# Side-chain swaps in an antibody Fv directed at an HNH nuclease domain-containing protein

The site on this HNH nuclease domain-containing protein poses a mixed chemical problem. Leucine, methionine and aromatic side chains lie among charged groups, on a surface assembled from helices, strands and loops. An antibody Fv must cover the nonpolar atoms while compensating any polar groups that it takes away from water.

Target sequence: MPKTEEWLDCGPEFPGHQASSLGRIKNPKGKILTPRPHNGALRVDIGKRAVMVHDVILKTFSGNPPNLNYRVKHLNEDRTDNREENLMWAQRKASK

Starting Fv: VH: EVQLVQSGAEVKKPGESLKISCKGSGYTSTNFFIAWVRQMPGKGLEWMGMIHLKYGNTRYSPSFQGQVTISADKSITTAYLQWSSLKASDTAMYYCARFTLGISSNEFYWGQGTLVTVSS VL: DIVMTQTPLSSPVTLGQPASISCRSSQSINSPPQRRRMSWLQQRPGQPPRLLIYKASNRASGVPDRFSGSGAGTDFTLKISRVEAEDVGVYYCMQLLSGQFTFGGGTKVEIK

Here is the predicted structure of the unmutated complex.
Amino acid sequence: MPKTEEWLDCGPEFPGHQASSLGRIKNPKGKILTPRPHNGALRVDIGKRAVMVHDVILKTFSGNPPNLNYRVKHLNEDRTDNREENLMWAQRKASK
Amino acid sequence: EVQLVQSGAEVKKPGESLKISCKGSGYTSTNFFIAWVRQMPGKGLEWMGMIHLKYGNTRYSPSFQGQVTISADKSITTAYLQWSSLKASDTAMYYCARFTLGISSNEFYWGQGTLVTVSS
Amino acid sequence: DIVMTQTPLSSPVTLGQPASISCRSSQSINSPPQRRRMSWLQQRPGQPPRLLIYKASNRASGVPDRFSGSGAGTDFTLKISRVEAEDVGVYYCMQLLSGQFTFGGGTKVEIK
């Protein structure tokens, strides 16, 4: 079945912006931002900051990472697929 | 109808290996996680780790990292939990649960449990 | 590490009266509760757990409307408006952050 796109406010780090469950970002004026490629992933400008789409999506839907050793993992290894269900916080270093 | 069927109860001695299974049915999709959860007698629920059945991504709870192996065979929609050397403290009920990461996901189905008893 | 603390540990309740169970997360979560994978599970005696509430306040399919969930920040609540005999069991809060599940210690609901 097709998934319904859900939109949530991104919170105080990205004021007035919304993130969608399908990996889109909307600015305060309602414009859906156009991402651009960066090192195999996608990036947008929010204000004066260039930020990774996957960071905005995952922070919005799952909150901040547990600690500084976590990064975004794309489950299917497609780093342009920013659907929130394809993203998780994962530790940067493998366990011993 | 989604069902998770776990392998039967086990009685083992310390030092023995064991592999228990969790088989799903009711869908052709494998786009979900299987979690393993321990419940020691009279105690609460403890997450052990999880595996994505389609993509194979595995995550372990810090408490269980290196203690067990989680694996899957997506061709038969089955996840496994494995010990190389059982201890008496591994005596517990072990549940599997199926879920997806989506924020609105209400899919969270549990297996019936596998009782593992490890005694001399 | 995230710790989920439930209170009370035991909730003996007169049949037909309300019950309220609290869950507190040890880590601050900046998103509203509905954006978290905060869930409530019910485990009846001798049975596996089942999902009652997902996304902090949404009832799972087949869950009676006497069950309700709420919460903000680090504090979450499960309420049963009128406890019935079939509600006896242990209730767990559960949080899913990407990469990790955390369970509360459980609250036993029983009829007194």

All structures here, and all gains, losses and ties in binding, are computed estimates rather than measurements. Binder residues carry the prefix VH or VL, and residues without one belong to the target. Numbering runs sequentially along each chain, not by an antibody scheme. Each mutant is built from and compared with the incumbent, the best design up to that point.

## 1. VH Tyr55→Met and VL Arg35→Tyr

Together, VH Tyr55→Met and VL Arg35→Tyr are predicted to weaken binding. In CDR-H2, the original tyrosine rests against Leu75 and Asn76, whereas methionine meets Leu75 and Glu77. In CDR-L1, the arginine's contact with Leu8 disappears, and its replacement finds no lasting partner. Nearby, VH Asn57 shifts from Leu75 to Lys73, VH His52 reaches Leu75, and VH Arg59 hydrogen-bonds to Tyr70. Either swap could be responsible for the decline.

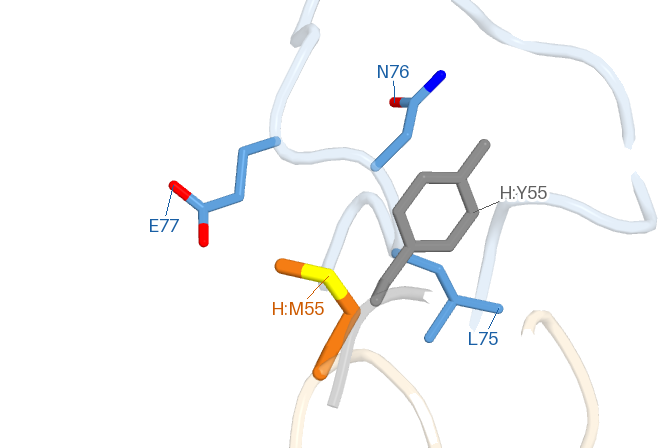
VH Tyr55→Met is shown with the old side chain in gray, the new one in orange, and target residues Leu75, Asn76 and Glu77 in blue. Dashes in these pictures mark polar contacts in a single prediction; the discussion ignores those that don't recur across predictions.

## 2. VH Phe33→Ala and VH Tyr55→Glu

The pairing of VH Phe33→Ala with VH Tyr55→Glu is strongly disfavored by the calculation. In the incumbent, the CDR-H1 phenylalanine covers Leu75 and Met88, and the tyrosine also leans on Leu75. The mutant cannot be placed reliably on the target. Stripping both rings from a nonpolar patch while adding a charge is a plausible cause.

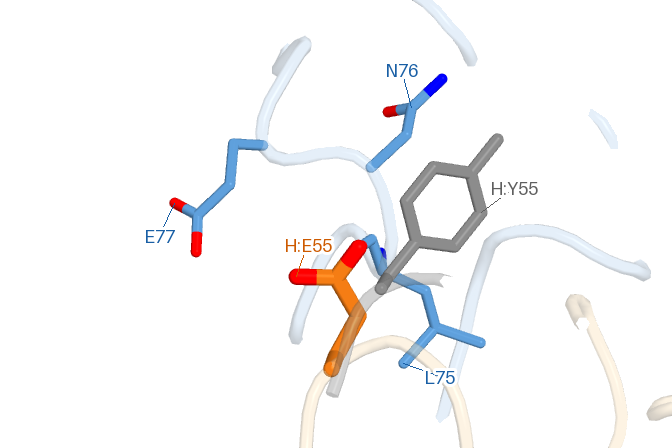
VH Tyr55→Glu appears beside Leu75, Asn76 and Glu77.

## 3. VH Gly102→Ser and VL Arg35→Phe

Combining VH Gly102→Ser with VL Arg35→Phe leaves predicted binding about the same. The CDR-H3 serine, like the glycine, only grazes Glu84 and Glu85. Phenylalanine gives up the arginine's packing against Leu8, suggesting that this contact is dispensable unless the serine offsets its loss.

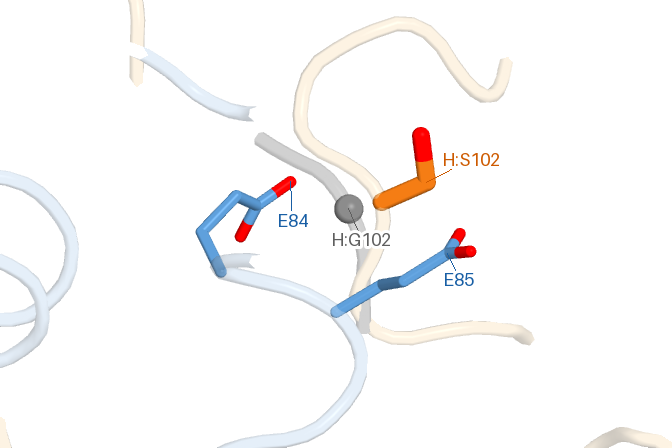
VH Gly102→Ser is drawn with Glu84 and Glu85.

## 4. VH Gly102→Ser

On its own, VH Gly102→Ser is neutral in silico. Contact with Glu84 and Glu85 stays marginal, while VH Asn57 gains packing against Met88 and VL Lys55 loses its salt bridge to Glu6. The serine therefore seems unlikely to mask a penalty in the preceding mutant. The starting Fv remains the incumbent.

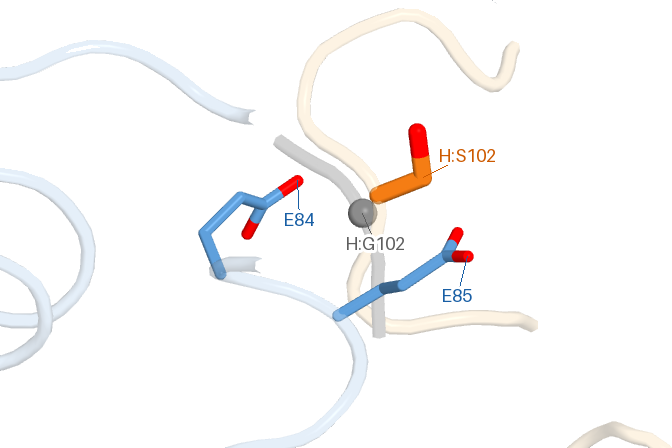
Glu84 and Glu85 accompany VH Gly102→Ser in this view.

## 5. VH Tyr55→Leu

VH Tyr55→Leu is predicted to weaken binding greatly. The ring that lies against Leu75 and Asn76 is gone, and no trustworthy arrangement of the complex emerges. Hydrophobicity alone appears insufficient here: a branched leucine may lack the reach and flat face that tyrosine presents to this target loop.

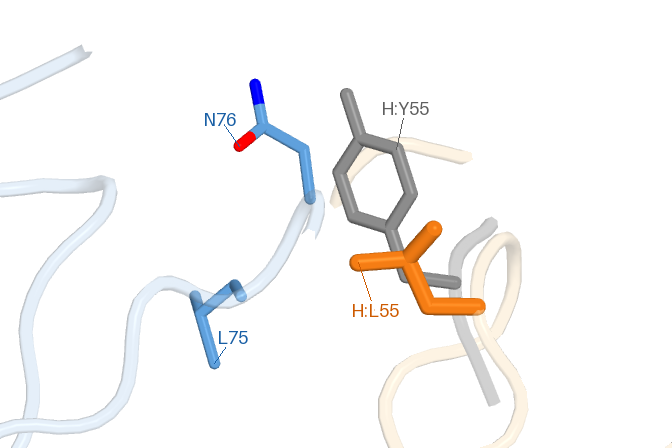
The VH Tyr55→Leu mutant is overlaid on the incumbent's pose, beside Leu75 and Asn76.

## 6. VH Leu101→Arg and VL Ser98→Gly

With VH Leu101→Arg and VL Ser98→Gly, the calculation finds essentially no change. The CDR-H3 leucine skims Leu75, Glu84, Glu85, Leu87 and Met88; arginine brushes only the glutamates, without forming a salt bridge. In CDR-L3, glycine turns a faint contact with Ser62 into a hydrogen bond between backbones, and VL Gln100 settles against Pro66.

Losses may cancel these gains: VH Phe33 leaves Leu75, VH Ile103 loses its backbone hydrogen bond to Glu84, and VL Lys55 no longer pairs with Glu6. Neither swap is kept.

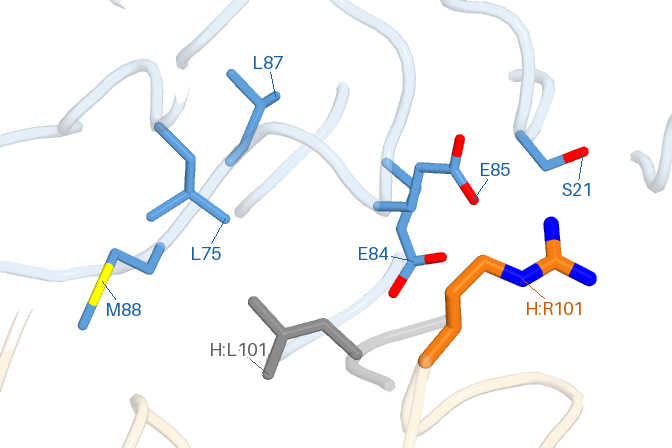
VH Leu101→Arg is shown among Leu75, Glu84, Glu85, Leu87 and Met88.

## 7. VH Gly102→Ser and VL Pro32→Glu

The mutant carrying VH Gly102→Ser and VL Pro32→Glu outperforms the incumbent in silico by a wide margin. The CDR-L1 proline has no consistent target contact, but glutamate lies against Leu8. The serine still only skirts Glu84 and Glu85, and the salt bridge from VL Lys55 to Glu6 is again lost.

Because the serine alone is neutral, the glutamate probably drives the gain, although cooperation between them remains possible. Its methylene groups can pack against leucine, and removing proline may let the loop fit differently. Both swaps carry forward in the new incumbent.

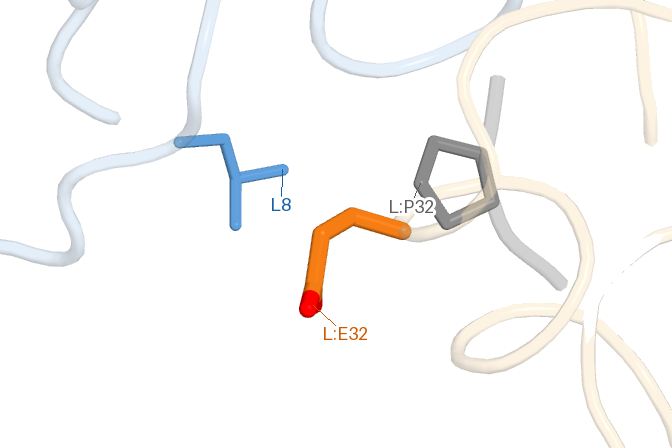
VL Pro32→Glu is pictured with Leu8.

## 8. VH Arg59→His

VH Arg59→His is disfavored by the calculation. This CDR-H2 arginine lies along Tyr70 and hydrogen-bonds to the Trp89 backbone. Histidine does neither and instead contacts Met88, as VH Leu101 now also does. The shorter side chain presumably cannot span the same distance, and the added packing does not appear to compensate.

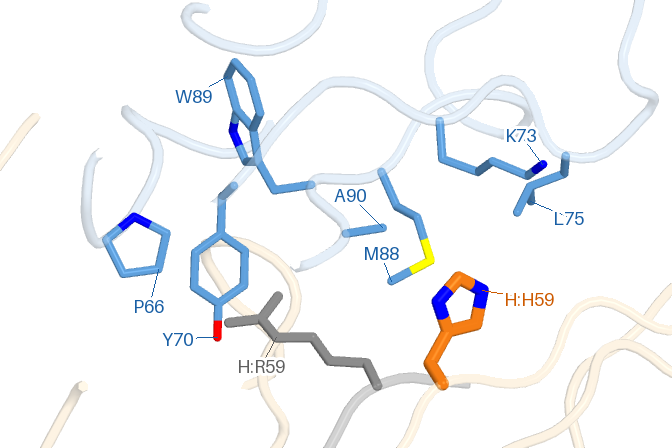
VH Arg59→His is shown with target residues including Tyr70, Met88 and Trp89.

## 9. VH Ile103→Tyr and VL Gly99→Ala

Introducing VH Ile103→Tyr with VL Gly99→Ala is predicted to weaken binding sharply. The CDR-H3 isoleucine nestles against Glu6, Phe61 and Glu84. Tyrosine retains the backbone hydrogen bond to Glu84 but packs against Leu8 and Phe61, while VL Glu32 loses Leu8 and VL Arg36 loses its salt bridge to Glu6. The larger ring may be displacing CDR-L1. The CDR-L3 alanine makes only glancing contact with Trp89, but its share of the effect cannot be separated.

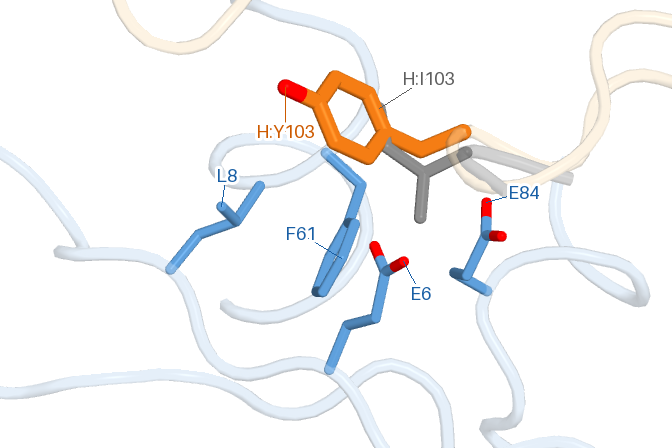
VH Ile103→Tyr appears with Glu6, Leu8, Phe61 and Glu84.

## 10. VH Leu101→Ile and VH Ser102→Phe

The mutant with VH Leu101→Ile and VH Ser102→Phe badly underperforms in silico. Both positions touch the target only lightly before and after, but neighboring VH Ile103 loses its backbone hydrogen bond to Glu84. A β-branched residue followed by a bulky ring may distort CDR-H3. New contacts from VL Arg36 to Leu8 and Phe61, and from VL Arg37 to Ser62, do not rescue the mutant.

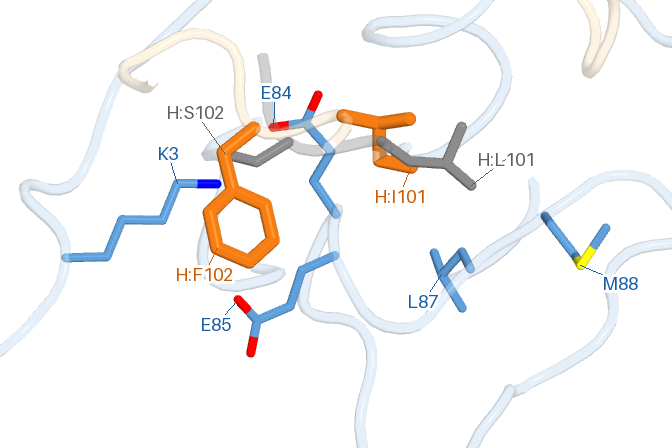
VH Leu101→Ile and VH Ser102→Phe are drawn with Lys3, Glu84, Glu85, Leu87 and Met88.

## 11. VL Gln27→Ser and VL Ser98→Gln

VL Gln27→Ser plus VL Ser98→Gln makes no appreciable difference to computed binding. Shortening the CDR-L1 glutamine removes only a tenuous contact with Asn64. In CDR-L3, glutamine preserves the serine's backbone pairing with Ser62, its hydrogen bond to the Asn64 backbone and its packing against Pro66. Further hydrogen bonding to Ser62 brings no evident benefit, and the incumbent stands.

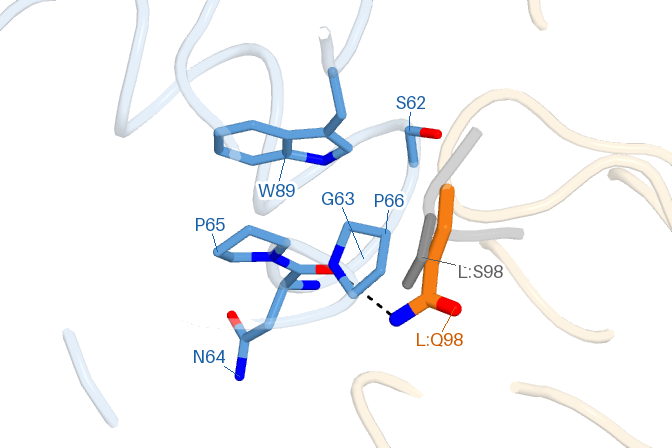
VL Ser98→Gln is shown alongside the Ser62 to Pro66 segment and Trp89.

## 12. VL Ser98→Tyr

VL Ser98→Tyr is heavily disfavored by the calculation. The ring contacts Pro66 and Trp89, but the hydrogen bonds to the Ser62 and Asn64 backbones vanish. VH Arg59 adds contacts with Tyr70 and Met88, without making up the loss. Since flexible glutamine fits here, the likely problem is rigid bulk that holds CDR-L3 away from the target's main chain.

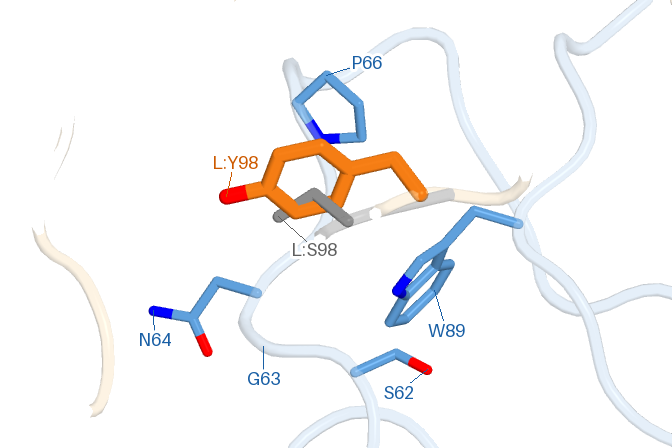
VL Ser98→Tyr is pictured with Ser62, Asn64, Pro66 and Trp89.

## 13. VL Gly99→Asn

VL Gly99→Asn is predicted to strengthen binding. Glycine scarcely reaches Ser62 and Trp89, whereas asparagine rests on Met88 and hydrogen-bonds to the Trp89 backbone. A short amide seems well matched to this strand, where a nonpolar side chain adjoins an accessible peptide group. This mutant becomes the incumbent.

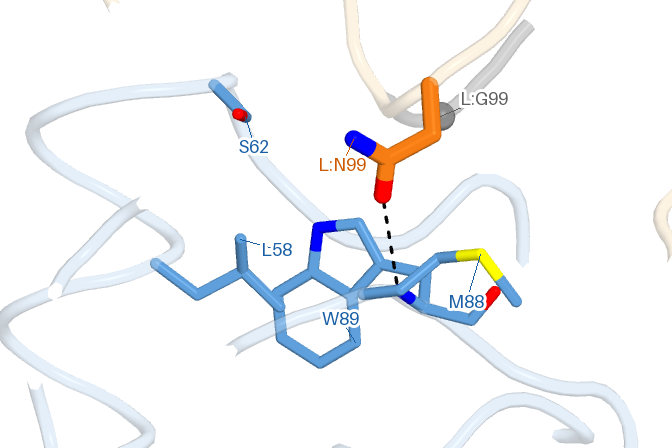
VL Gly99→Asn appears with Leu58, Ser62, Met88 and Trp89.

## 14. VH Leu101→Phe

The VH Leu101→Phe mutant underperforms in silico. Phenylalanine packs against Met88, where leucine makes only loose contact with Glu84, Leu87 and Met88. However, VH Arg59 loses its hydrogen bond to the Trp89 backbone, and VL Pro33 parts from Ser62. Accommodating the ring may shift the Fv enough to cost more than it gains.

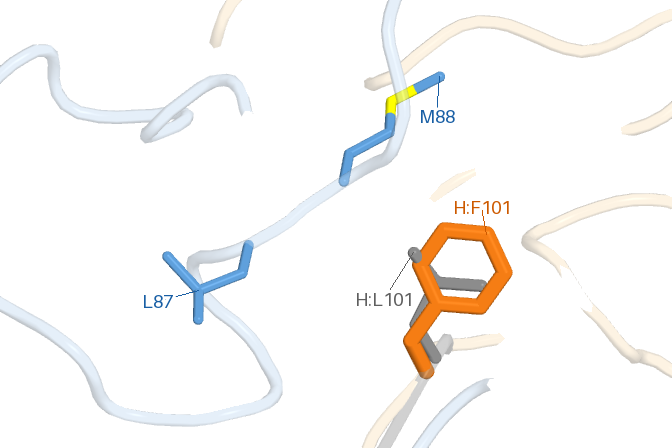
VH Leu101→Phe is drawn beside Leu87 and Met88.

## 15. VL Ser98→Gln

Tested alone, VL Ser98→Gln roughly ties with the incumbent in the calculation. The hydrogen bonds to Ser62 and Asn64 persist, as does the contact with Pro66. Elsewhere, VL Glu32 is no longer close to the like-charged Asp9, but VL Pro33 loses contact with Ser62, changes that may offset each other. Serine is retained.

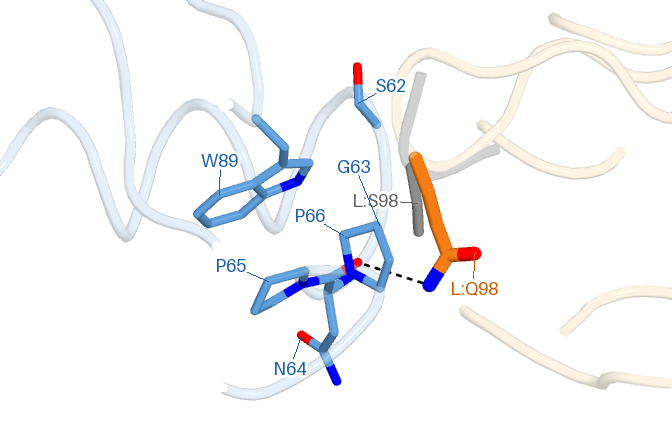
The Ser62 to Pro66 segment and Trp89 are shown with VL Ser98→Gln.

## 16. VL Asn99→Leu

VL Asn99→Leu is predicted to weaken binding severely. Leucine is similar in size and still contacts Met88, but its side chain cannot hydrogen-bond to the Trp89 backbone. VH Arg59 also loses its bond to that backbone, VH Phe33 leaves Met88, and VL Pro33 leaves Ser62. The comparison suggests that the amide's polarity matters beyond simply filling space.

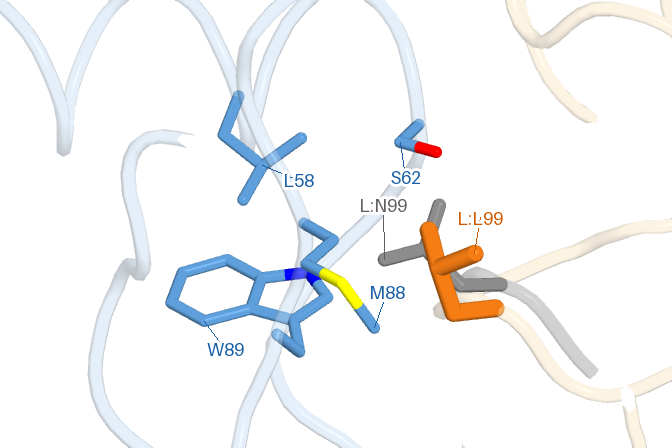
VL Asn99→Leu is pictured among Leu58, Ser62, Met88 and Trp89.

## The final design and what this target wants

The best design overall is mutant 13, which carries VH Gly102→Ser, VL Pro32→Glu and VL Gly99→Asn. It far outperforms the starting Fv in silico, and its interface is modelled with confidence.

Final Fv: VH: EVQLVQSGAEVKKPGESLKISCKGSGYTSTNFFIAWVRQMPGKGLEWMGMIHLKYGNTRYSPSFQGQVTISADKSITTAYLQWSSLKASDTAMYYCARFTLSISSNEFYWGQGTLVTVSS VL: DIVMTQTPLSSPVTLGQPASISCRSSQSINSEPQRRRMSWLQQRPGQPPRLLIYKASNRASGVPDRFSGSGAGTDFTLKISRVEAEDVGVYYCMQLLSNQFTFGGGTKVEIK

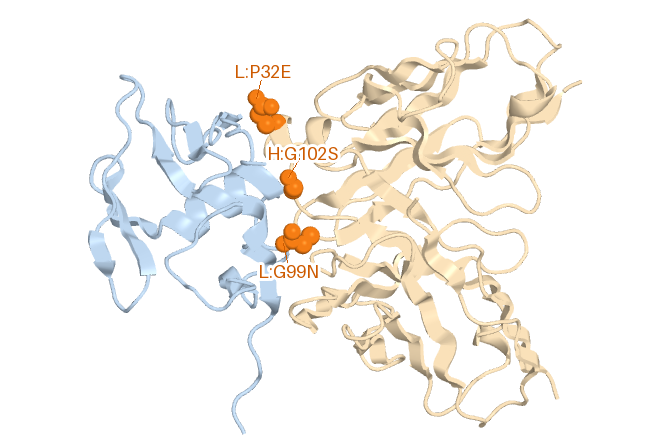
The final complex has the target in pale blue and the binder in pale orange, with side chains that differ from the start as orange spheres.

The predictions favor aromatic cover for the Leu75 and Met88 patch, supplied by VH Tyr55 and VH Phe33, although only the tyrosine is probed alone. Around that patch, they favor hydrogen bonds to the target's main chain: the long VH Arg59 and the short amide of VL Asn99 engage Trp89, while serine or glutamine at VL position 98 engages Ser62 and Asn64.

Toward the acidic residues, the favored arrangement has a compact aliphatic VH Ile103 against Phe61, with its backbone bonded to Glu84. VH position 102 accepts glycine or serine, and in the final model serine hydrogen-bonds to Lys3 and Glu84. VL Glu32 is favored against Leu8 despite nearby Asp9. VL Arg36 and VL Arg37 form salt bridges with Glu6 and Glu84, respectively, though neither arginine is varied.

The calculations argue against aliphatic replacement of VH Tyr55 or VL Asn99, against shortening VH Arg59, and against rings at VL position 98 or VH position 101. Paired swaps suggest the same caution about rings at VH positions 102 and 103. On this surface, extra packing is repeatedly predicted to be a poor trade for a hydrogen bond involving the backbone.